Nanobody substitutions against a bacterial sensory transduction regulator

The nanobody covers a surface of strands and connecting loops on its target, a bacterial sensory transduction regulator. Aromatic and aliphatic side chains lie exposed there, alongside polar and charged ones. All structures here are computed, and changes in binding are judged from the predicted interface, with no laboratory measurement.

Target sequence: MDKNEVLEKLEVLGFDIEEVPDFGYIFKFEGLTLLYMPDDDEDFLRFAAPNVFDVTDENRAFVLEVVNETNLTIKYSKVCAYGEQVWVFYEYRMFGGELEDIIEHSLYLLRATVALFHRKVEGSDIEVNENYDEKGEES

Starting nanobody: QVQLVESGGALVQPGGSLRLSCAASGFTRSVFFMRWYRQAPGKEREWVAGMLIPFGEISYEDSVKGRFTISRDDARNTVYLQMNSLKPEDTAVYYCNVFGNGDYWGQGTQVTVSS

Computed backbone of the complex, before any changes:
């Protein structure tokens, strides 16, 4: 699929899209900042929820454990310790069909995966990143 | 509260070099995009360089490739723009942009390349 087709669908769904040259497009969805990452392989649709948790030398071993436990539970999306940050990715190989439905599914799953990861972290008594929570951005 | 402070803008001769700094403060976690933009008189603001922080992936606008280098102080949320082989067409106000839990802009620093 063409990246312009994806951008058009996102605009129809009501999102305000900002281009980040060479990296992709950012928008807000239900308290999350999401990134649309066009792939050179036009068969793939790729979204991310960047920086949903901070990784430090002190918490890295525990964070990797929670990342692994979350990934064992979920389908479609993946949680990664990515440098000093936790990111959640949704990657899907398109074979045609209903792009808008797949986009909506991806956004829902990203939000659900972030929420699940945060609940597993909270159950561990490790401090949740205060700049991001399941209720959306702090006012 | 988040603040961005740019510095290092100056008047310089063609062929000269200049290093801009952008210090970010008030963040409670790491930022994930750091970018430089510029705006010449009578022109729209244009992207110059950007960095995706988690792994340092860097990109440049074509006219500055090989002359400008974006870099970061890992511990300080500070980004730099090293500008070499400066040309009169590089004359502009240079803006730092930082993206993390929000989208933040500095006040700009004036770079003038003139004999």
């Amino acid at each position: 699929m063409d990246k312009n087709e994806v951008l058009e669908k996102l605009e129809v769904l009501g999102f305000d899209i900002e281009e980040v040259p060479d990296f992709g497009y950012i928008f807000k969805f239900e308290g999350l900042t999401l990134l649309y990452m066009p792939d050179d392989d036009e068969d793939f649709l790729r979204f991310a929820a960047p920086n949903v948790f901070d990784v430090t030398d002190e918490n890295r071993a525990f964070v990797l454990e929670v990342v692994n436990e979350t990934n064992l539970t979920i389908k479609y999306s993946k949680v990664c310790a990515y440098g000093e940050q936790v990111w959640v990715f949704y990657e899907y190989r398109m074979f045609g069909g209903e792009l808008e439905d797949i986009i909506e599914h991806s956004l829902y799953l990203l939000r659900a995966t972030v929420a699940l990861f945060h609940r597993k972290v909270e159950g561990s008594d490790i401090e949740v990143n205060e700049n991001y929570d399941e209720k959306g951005e702090e006012s | 509260q988040v603040q961005l402070v740019e510095s290092g803008g100056a008047l310089v001769q063609p062929g000269g070099s200049l290093r801009l700094s952008c210090a970010a403060s008030g963040f409670t976690r790491s930022v994930f995009f750091m970018r430089w933009y510029r705006q010449a008189p009578g022109k729209e603001r244009e992207w110059v360089a950007g960095m995706l922080i988690p792994f340092g992936e860097i990109s440049y606008e074509d006219s500055v490739k090989g002359r400008f280098t974006i870099s970061r102080d890992d511990a300080r949320n500070t980004v730099y723009l090293q500008m070499n082989s400066l040309k009169p067409e590089d004359t502009a106000v240079y803006y730092c942009n930082v993206f993390g839990n929000g989208d933040y802009w500095g006040q700009g620093t004036q770079v003038t390349v003139s004999s």

Each step makes substitutions in the template, the best binder so far, which is initially the starting nanobody. Target residues are always labelled as such, and all others belong to the binder.

Step 1 is Thr28→Ile + Leu52→Phe + Asn101→Tyr, one substitution in each CDR. Leu52 rests against target Phe23 and Trp87, while Thr28 and Asn101 only graze target Asp54 and Lys28, respectively. The variant ranks lower and cannot be placed reliably on the target. Crowding at position 52 is one possible cause.

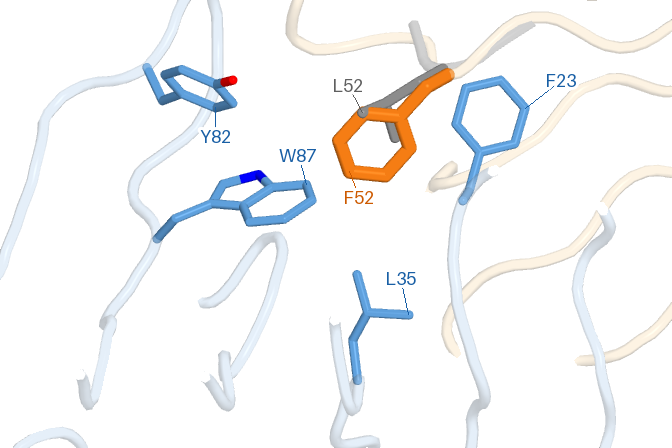
Leu52→Phe overlaid on the template's pose near target Phe23 and Trp87, with the old side chain gray, the new one orange and target residues blue. The close-ups each come from a single predicted structure, whose polar contacts are dashed; the text follows the consensus of the predictions, so the two can differ.

Step 2 makes Phe33→Ile + Pro54→Thr. In CDR1, Phe33 contacts target Val20, Phe23 and Leu35, and in CDR2, Pro54 lies against target Tyr82 and Trp87. Predicted binding is reduced, and the pose is uncertain. Losing proline may loosen CDR2, or the branched isoleucine may fit poorly.

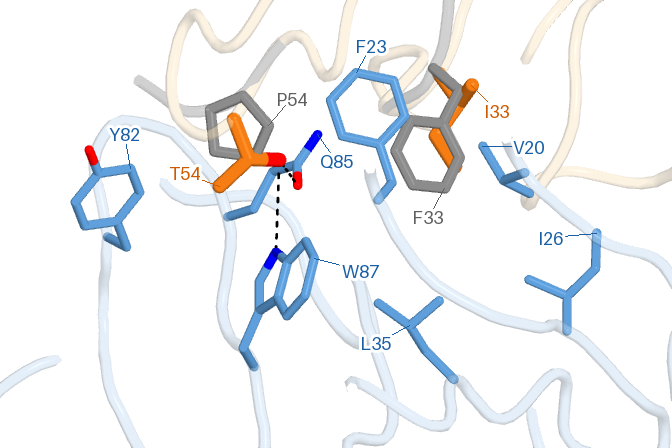
Phe33→Ile and Pro54→Thr with target Val20, Phe23, Tyr82 and Trp87.

Step 3, Arg29→Leu, replaces a CDR1 residue that hydrogen-bonds to the backbone of target Asn51 and leans on target Asp54. It is predicted to impair binding. No dependable pose emerges, but leucine's side chain cannot donate that bond and carries no charge to complement the acidic loop, which probably matters.

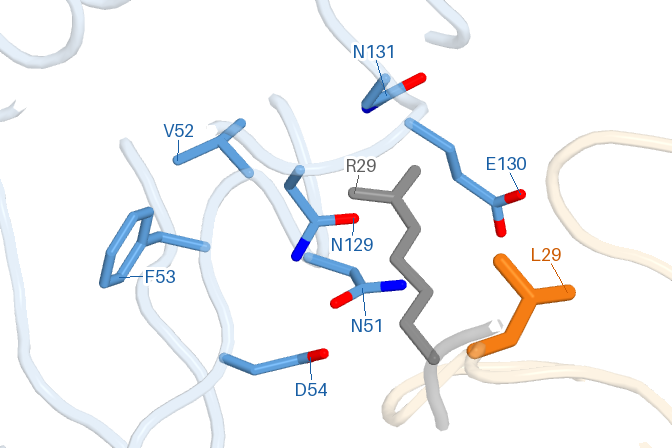
Arg29→Leu beside target Asn51, Val52 and Asp54.

Step 4 combines Phe33→Glu + Arg35→Lys + Asn101→Leu. Phe33 sits on the hydrophobic patch around target Val20, Arg35 forms a salt bridge with target Glu18, and Asn101 brushes target Lys28. The design ranks lower, with its placement unresolved. Putting a carboxylate on a nonpolar patch is a plausible cost, though it is not tested alone.

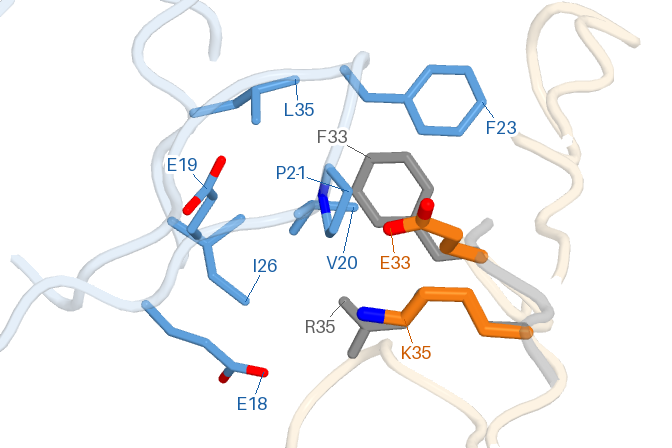
Phe33→Glu and Arg35→Lys overlaid on the template's pose, with target Glu18, Val20 and Phe23.

Step 5 is Glu57→Lys + Ile58→Thr + Asp103→Arg. In CDR2, Glu57 lies against target Phe23 and Ile58 has no stable contact, while Asp103 in CDR3 sits near the like charge of target Glu18. Predicted binding is improved, and this becomes the template. Arg103 forms a salt bridge with target Glu18, Lys57 keeps the contact with target Phe23, and Thr58 grazes that ring. Elsewhere, Arg72 pairs with target Glu84 and Phe32 leaves target Trp87. Turning repulsion into attraction is the likeliest explanation, although the three substitutions share the credit.

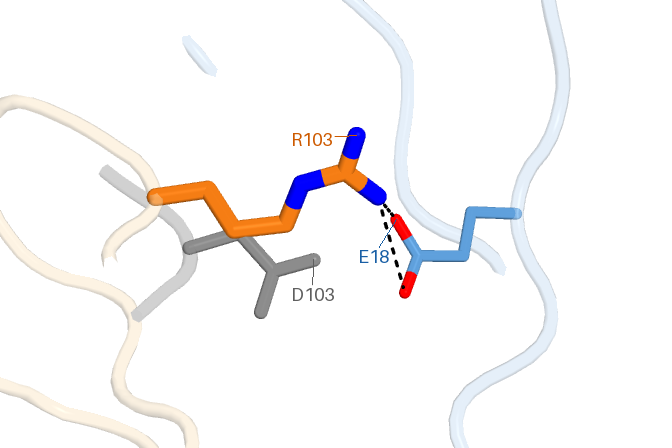
Asp103→Arg next to target Glu18.

Step 6 makes Arg29→Glu + Lys57→Glu + Arg103→Asn. Arg29 bonds to the backbone of target Asn51 and Val52, Lys57 contacts target Phe23, and Arg103 pairs with target Glu18. The variant ranks far lower and has no trustworthy pose. Removing three positive charges and adding two negative ones probably sets the binder against this acidic surface.

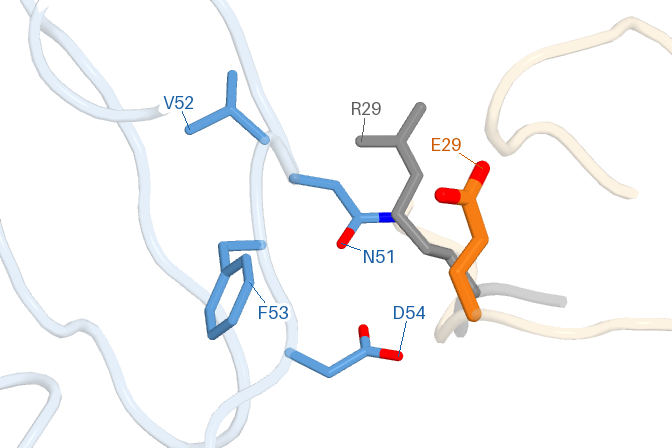
Arg29→Glu with target Asn51, Val52 and Asp54.

Step 7, Ile53→Leu, alters a CDR2 residue in marginal contact with target Glu84 and Gln85. It is expected to reduce affinity. Leucine skims target Gln85 and Trp87, and the salt bridge from Arg72 to target Glu84 disappears, so the altered branching may act indirectly by shifting the loop.

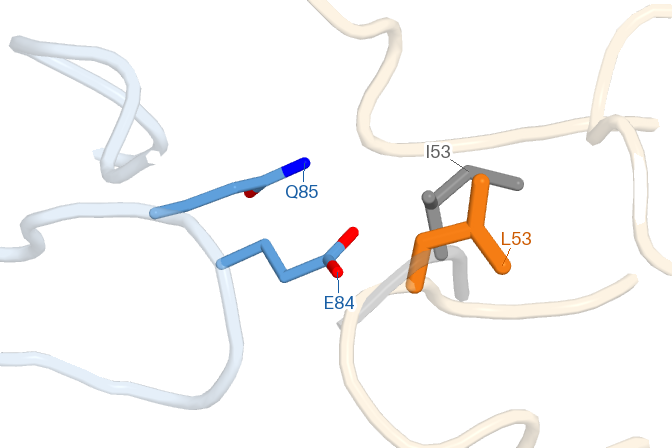
Ile53→Leu near target Glu84 and Gln85.

Step 8 is Thr58→Leu, at a position that just reaches target Phe23. The design ranks lower. Leucine touches the ring just as lightly, while Phe55 moves from target Gly83 to target Trp87. These contacts do not clearly explain the result.

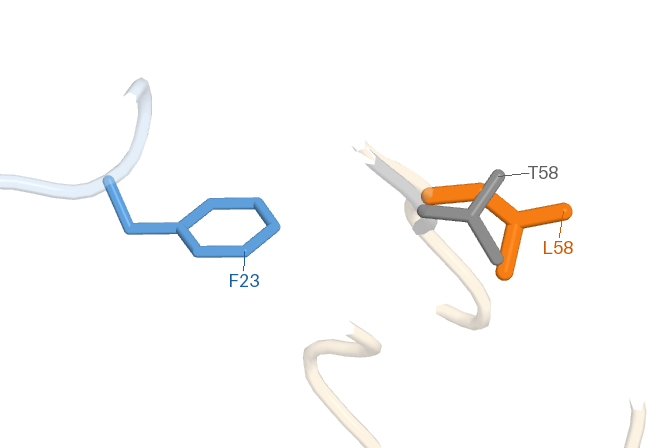
Thr58→Leu beside target Phe23.

Step 9 puts Gly50→Pro + Leu52→Tyr into CDR2. Gly50 lies at the edge of target Phe23, and Leu52 contacts both that ring and target Trp87. Predicted binding is sharply reduced, leaving no reliable structure of the complex. Proline may distort the backbone, and tyrosine, like phenylalanine earlier, may be too bulky at position 52.

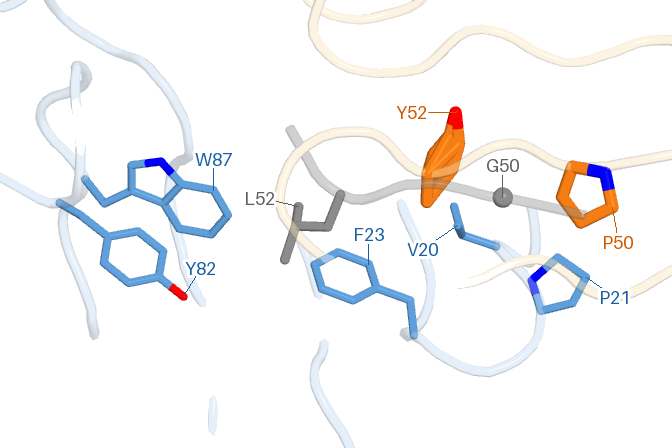
Gly50→Pro and Leu52→Tyr with target Phe23, Tyr82 and Trp87.

Step 10 changes CDR3 with Phe99→Tyr + Asn101→Glu. Phe99 rests on target Glu18 and Ile26, and Asn101 has no consistent partner. The pair ranks higher and is carried forward. Tyr99 stays on target Ile26, Glu101 lightly touches target Lys28, and Phe32 regains target Trp87. An acid near that lysine may help, as may the restored aromatic packing, but neither substitution is isolated.

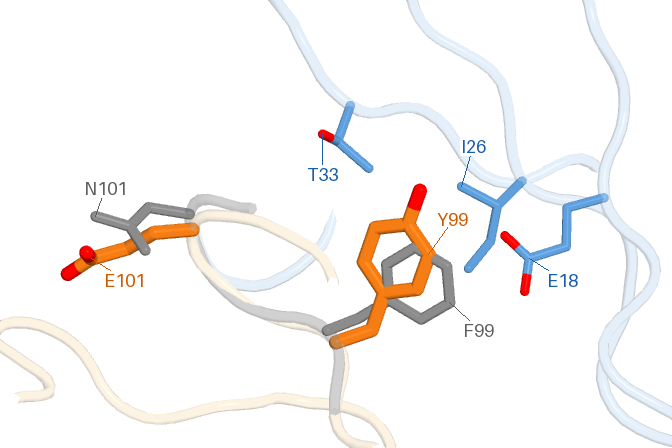
Phe99→Tyr and Asn101→Glu with target Glu18, Ile26 and Thr33.

Step 11 is Arg29→Tyr + Ser30→Thr + Phe55→Trp. Arg29 bonds to the backbone of target Val52, Ser30 hydrogen-bonds to target Asn51, Asp54 and Gln85, and Phe55 covers target Tyr82 and Gly83. Together they are predicted to impair binding. Thr30 keeps the serine's bonds and Trp55 spreads over target Met37, Tyr82, Trp87 and Phe89, but Tyr29 trades its hydrogen bond for packing. As in step 3, losing the arginine may be the cost.

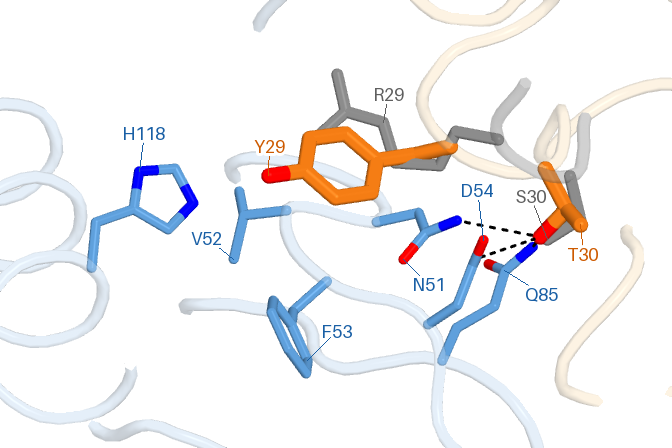
Arg29→Tyr and Ser30→Thr with target Asn51, Val52, Asp54 and Gln85.

Step 12 makes Thr28→Tyr + Ser30→Gln + Thr58→Met. The threonines sit at the fringe, by target Asp54 and Phe23 respectively, while Ser30 holds the bonds just described. Predicted binding is essentially unchanged, so the template stays. Gln30 retains the backbone bonds to target Asn51 and Asp54 and reaches the backbone of target Glu84, and the other two remain peripheral. The main chain may matter most at position 30.

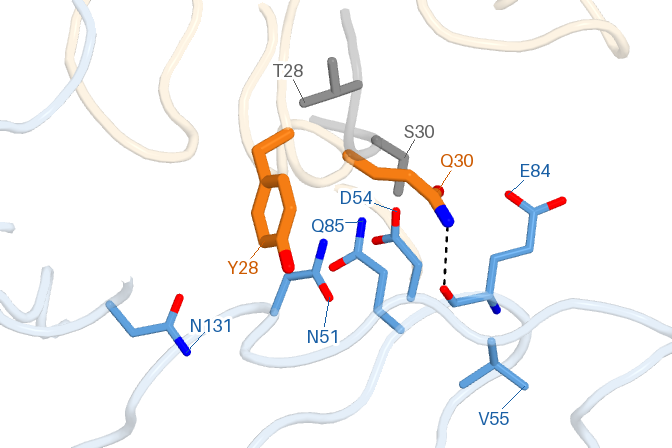
Thr28→Tyr and Ser30→Gln with target Asn51, Asp54 and Glu84.

Step 13 pairs Arg29→Lys + Phe33→Trp. Arg29 bonds to the backbone of target Val52, and Phe33 contacts target Val20, Phe23, Ile26 and Leu35. This variant ranks lower. Lys29 bonds to the backbone of target Asn51 instead, and Trp33 shifts toward target Glu18 through Pro21. Both Phe32 and Leu52 lose target Trp87, suggesting that the larger ring displaces neighboring contacts.

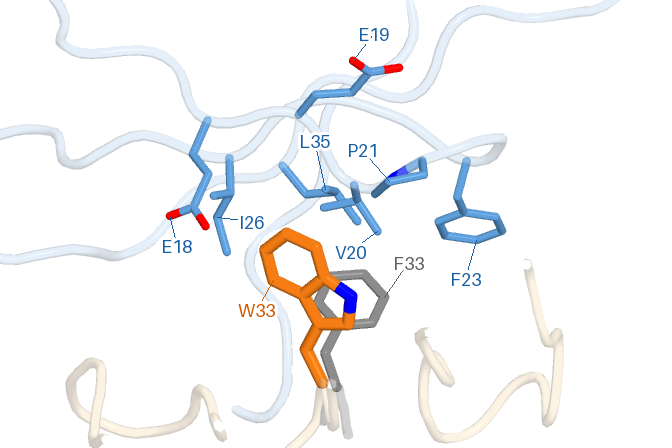
Phe33→Trp among target Glu18, Val20, Pro21 and Ile26.

Step 14 is Phe33→Leu alone, replacing the ring that lies on target Val20, Phe23, Ile26 and Leu35. It is expected to enhance affinity greatly and enters the template. Leu33 keeps only target Val20 and Phe23, while Phe32 gains target Ile26. A smaller hydrophobic residue probably lets CDR1 settle better. Isoleucine's result in step 2 could reflect its different shape or the accompanying loss of Pro54.

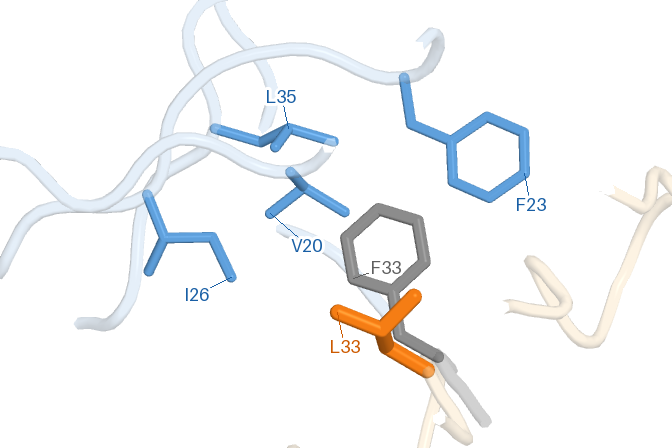
Phe33→Leu among target Val20, Phe23, Ile26 and Leu35.

Step 15 combines Gly50→Asp + Phe55→Tyr + Gly102→Glu. The glycines graze target Phe23 and Lys28, respectively, and Phe55 lies against target Tyr82 and Trp87. The design ranks about level and is not kept. Tyr55 bonds to the backbone of target Gly83, and Glu102 forms a salt bridge with target Lys28. Asp50 meets target Phe23 while Leu33 loses it, which may offset those gains.

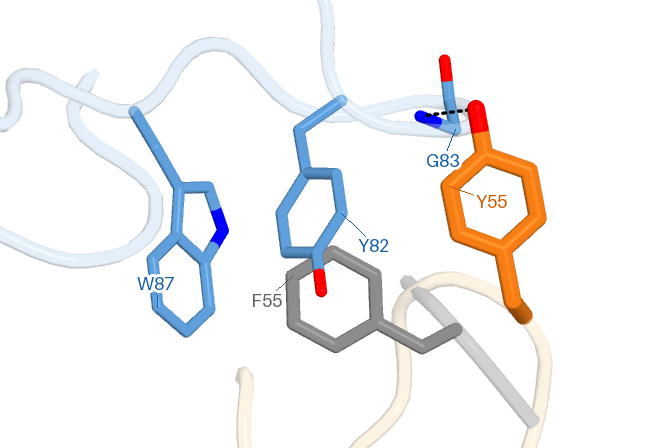
Phe55→Tyr with target Tyr82, Gly83 and Trp87.

Step 16 is Phe55→Ile + Gly100→Ser + Glu101→Lys. Phe55 contacts target Tyr82 and Trp87, Gly100 brushes target Thr33, and the backbone of Glu101 bonds to target Lys28. Predicted binding hardly moves, and the template is retained. Ile55 holds target Tyr82, Ser100 has no lasting contact, Lys101 bonds through its backbone to target Thr33, and Tyr99 gains a hydrogen bond to target Glu18. The tolerated charge reversal suggests that an acid at position 101 is not essential.

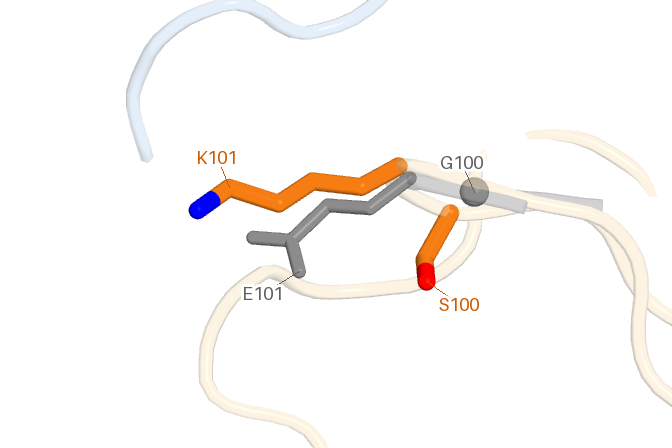
Gly100→Ser and Glu101→Lys, with no target residue near enough to be drawn.

Step 17 makes Phe32→Ser + Ile53→His. Phe32 spans target Ile26, Thr33, Pro50 and Trp87, whereas Ile53 only skims target Gln85. The variant ranks lower. Ser32 bonds to target Gln85 and still touches target Trp87, His53 stays marginal, and Asp74 comes close to the like charge of target Glu84. Loss of the ring's broad hydrophobic contact is a likely cause, though position 53 was also sensitive in step 7.

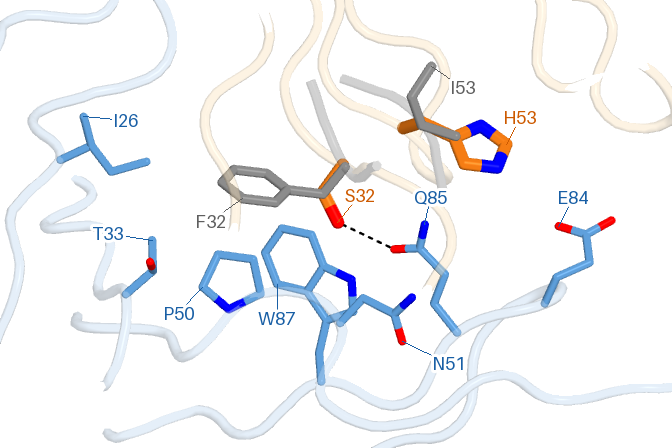
Phe32→Ser and Ile53→His with target Ile26, Pro50, Gln85 and Trp87.

Step 18 is Ser59→Trp + Gly102→Tyr. Ser59 in CDR2 hydrogen-bonds to target Asp22 and nestles against target Phe23, and Gly102 just reaches target Lys28. Predicted binding is greatly reduced. Trp59 loses the bond and only grazes target Pro21 and Asp22, Tyr102 finds no steady partner, and both Leu33 and Lys57 come off target Phe23. The bulky indole may push this target loop away.

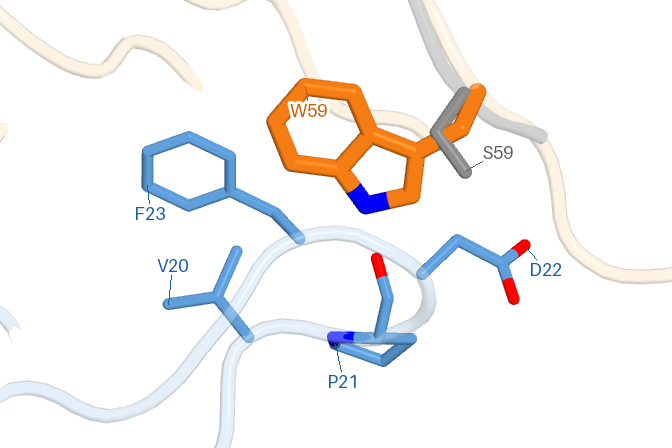
Ser59→Trp beside target Pro21, Asp22 and Phe23.

The best design is the template from step 14, which ranks far higher than the start and has a confidently predicted interface. It carries Phe33→Leu + Glu57→Lys + Ile58→Thr + Phe99→Tyr + Asn101→Glu + Asp103→Arg.

Final nanobody: QVQLVESGGALVQPGGSLRLSCAASGFTRSVFLMRWYRQAPGKEREWVAGMLIPFGKTSYEDSVKGRFTISRDDARNTVYLQMNSLKPEDTAVYYCNVYGEGRYWGQGTQVTVSS

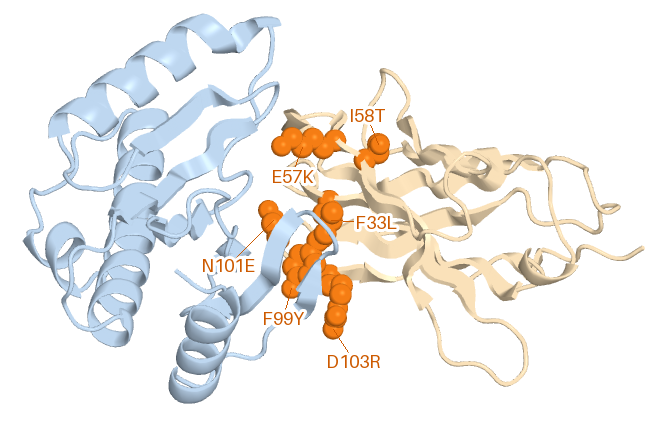
The whole final complex, with the target pale blue, the binder pale orange and the side chains that differ from the start as orange spheres.

Against this target, the predictions favor a hydrophobic center with closely fitted side chains. Phe32 spans target Ile26, Pro50 and Trp87, Leu52 contacts target Phe23 and Trp87, Pro54 and Phe55 cover target Tyr82, and Tyr99 rests on target Ile26. The clearest single preference is for leucine over phenylalanine at position 33, against target Val20 and Phe23.

Around that center, they favor positive charges and hydrogen bonds: Arg35 and Arg103 at target Glu18, Arg29 and the backbone of position 30 along the target loop from Asn51 to Asp54, and the small, polar Ser59 at target Asp22. Positions 28, 30, 55 and 100 to 102 accept some changes in combination, although added contacts there do not necessarily raise the ranking. The predictions disfavor leucine at 29, 53 or 58, each tested alone. On the weaker evidence of combined substitutions, they also argue against large rings at 33, 52 or 59, a small polar residue at 32, and stripping away the positive charges that face the target's acids.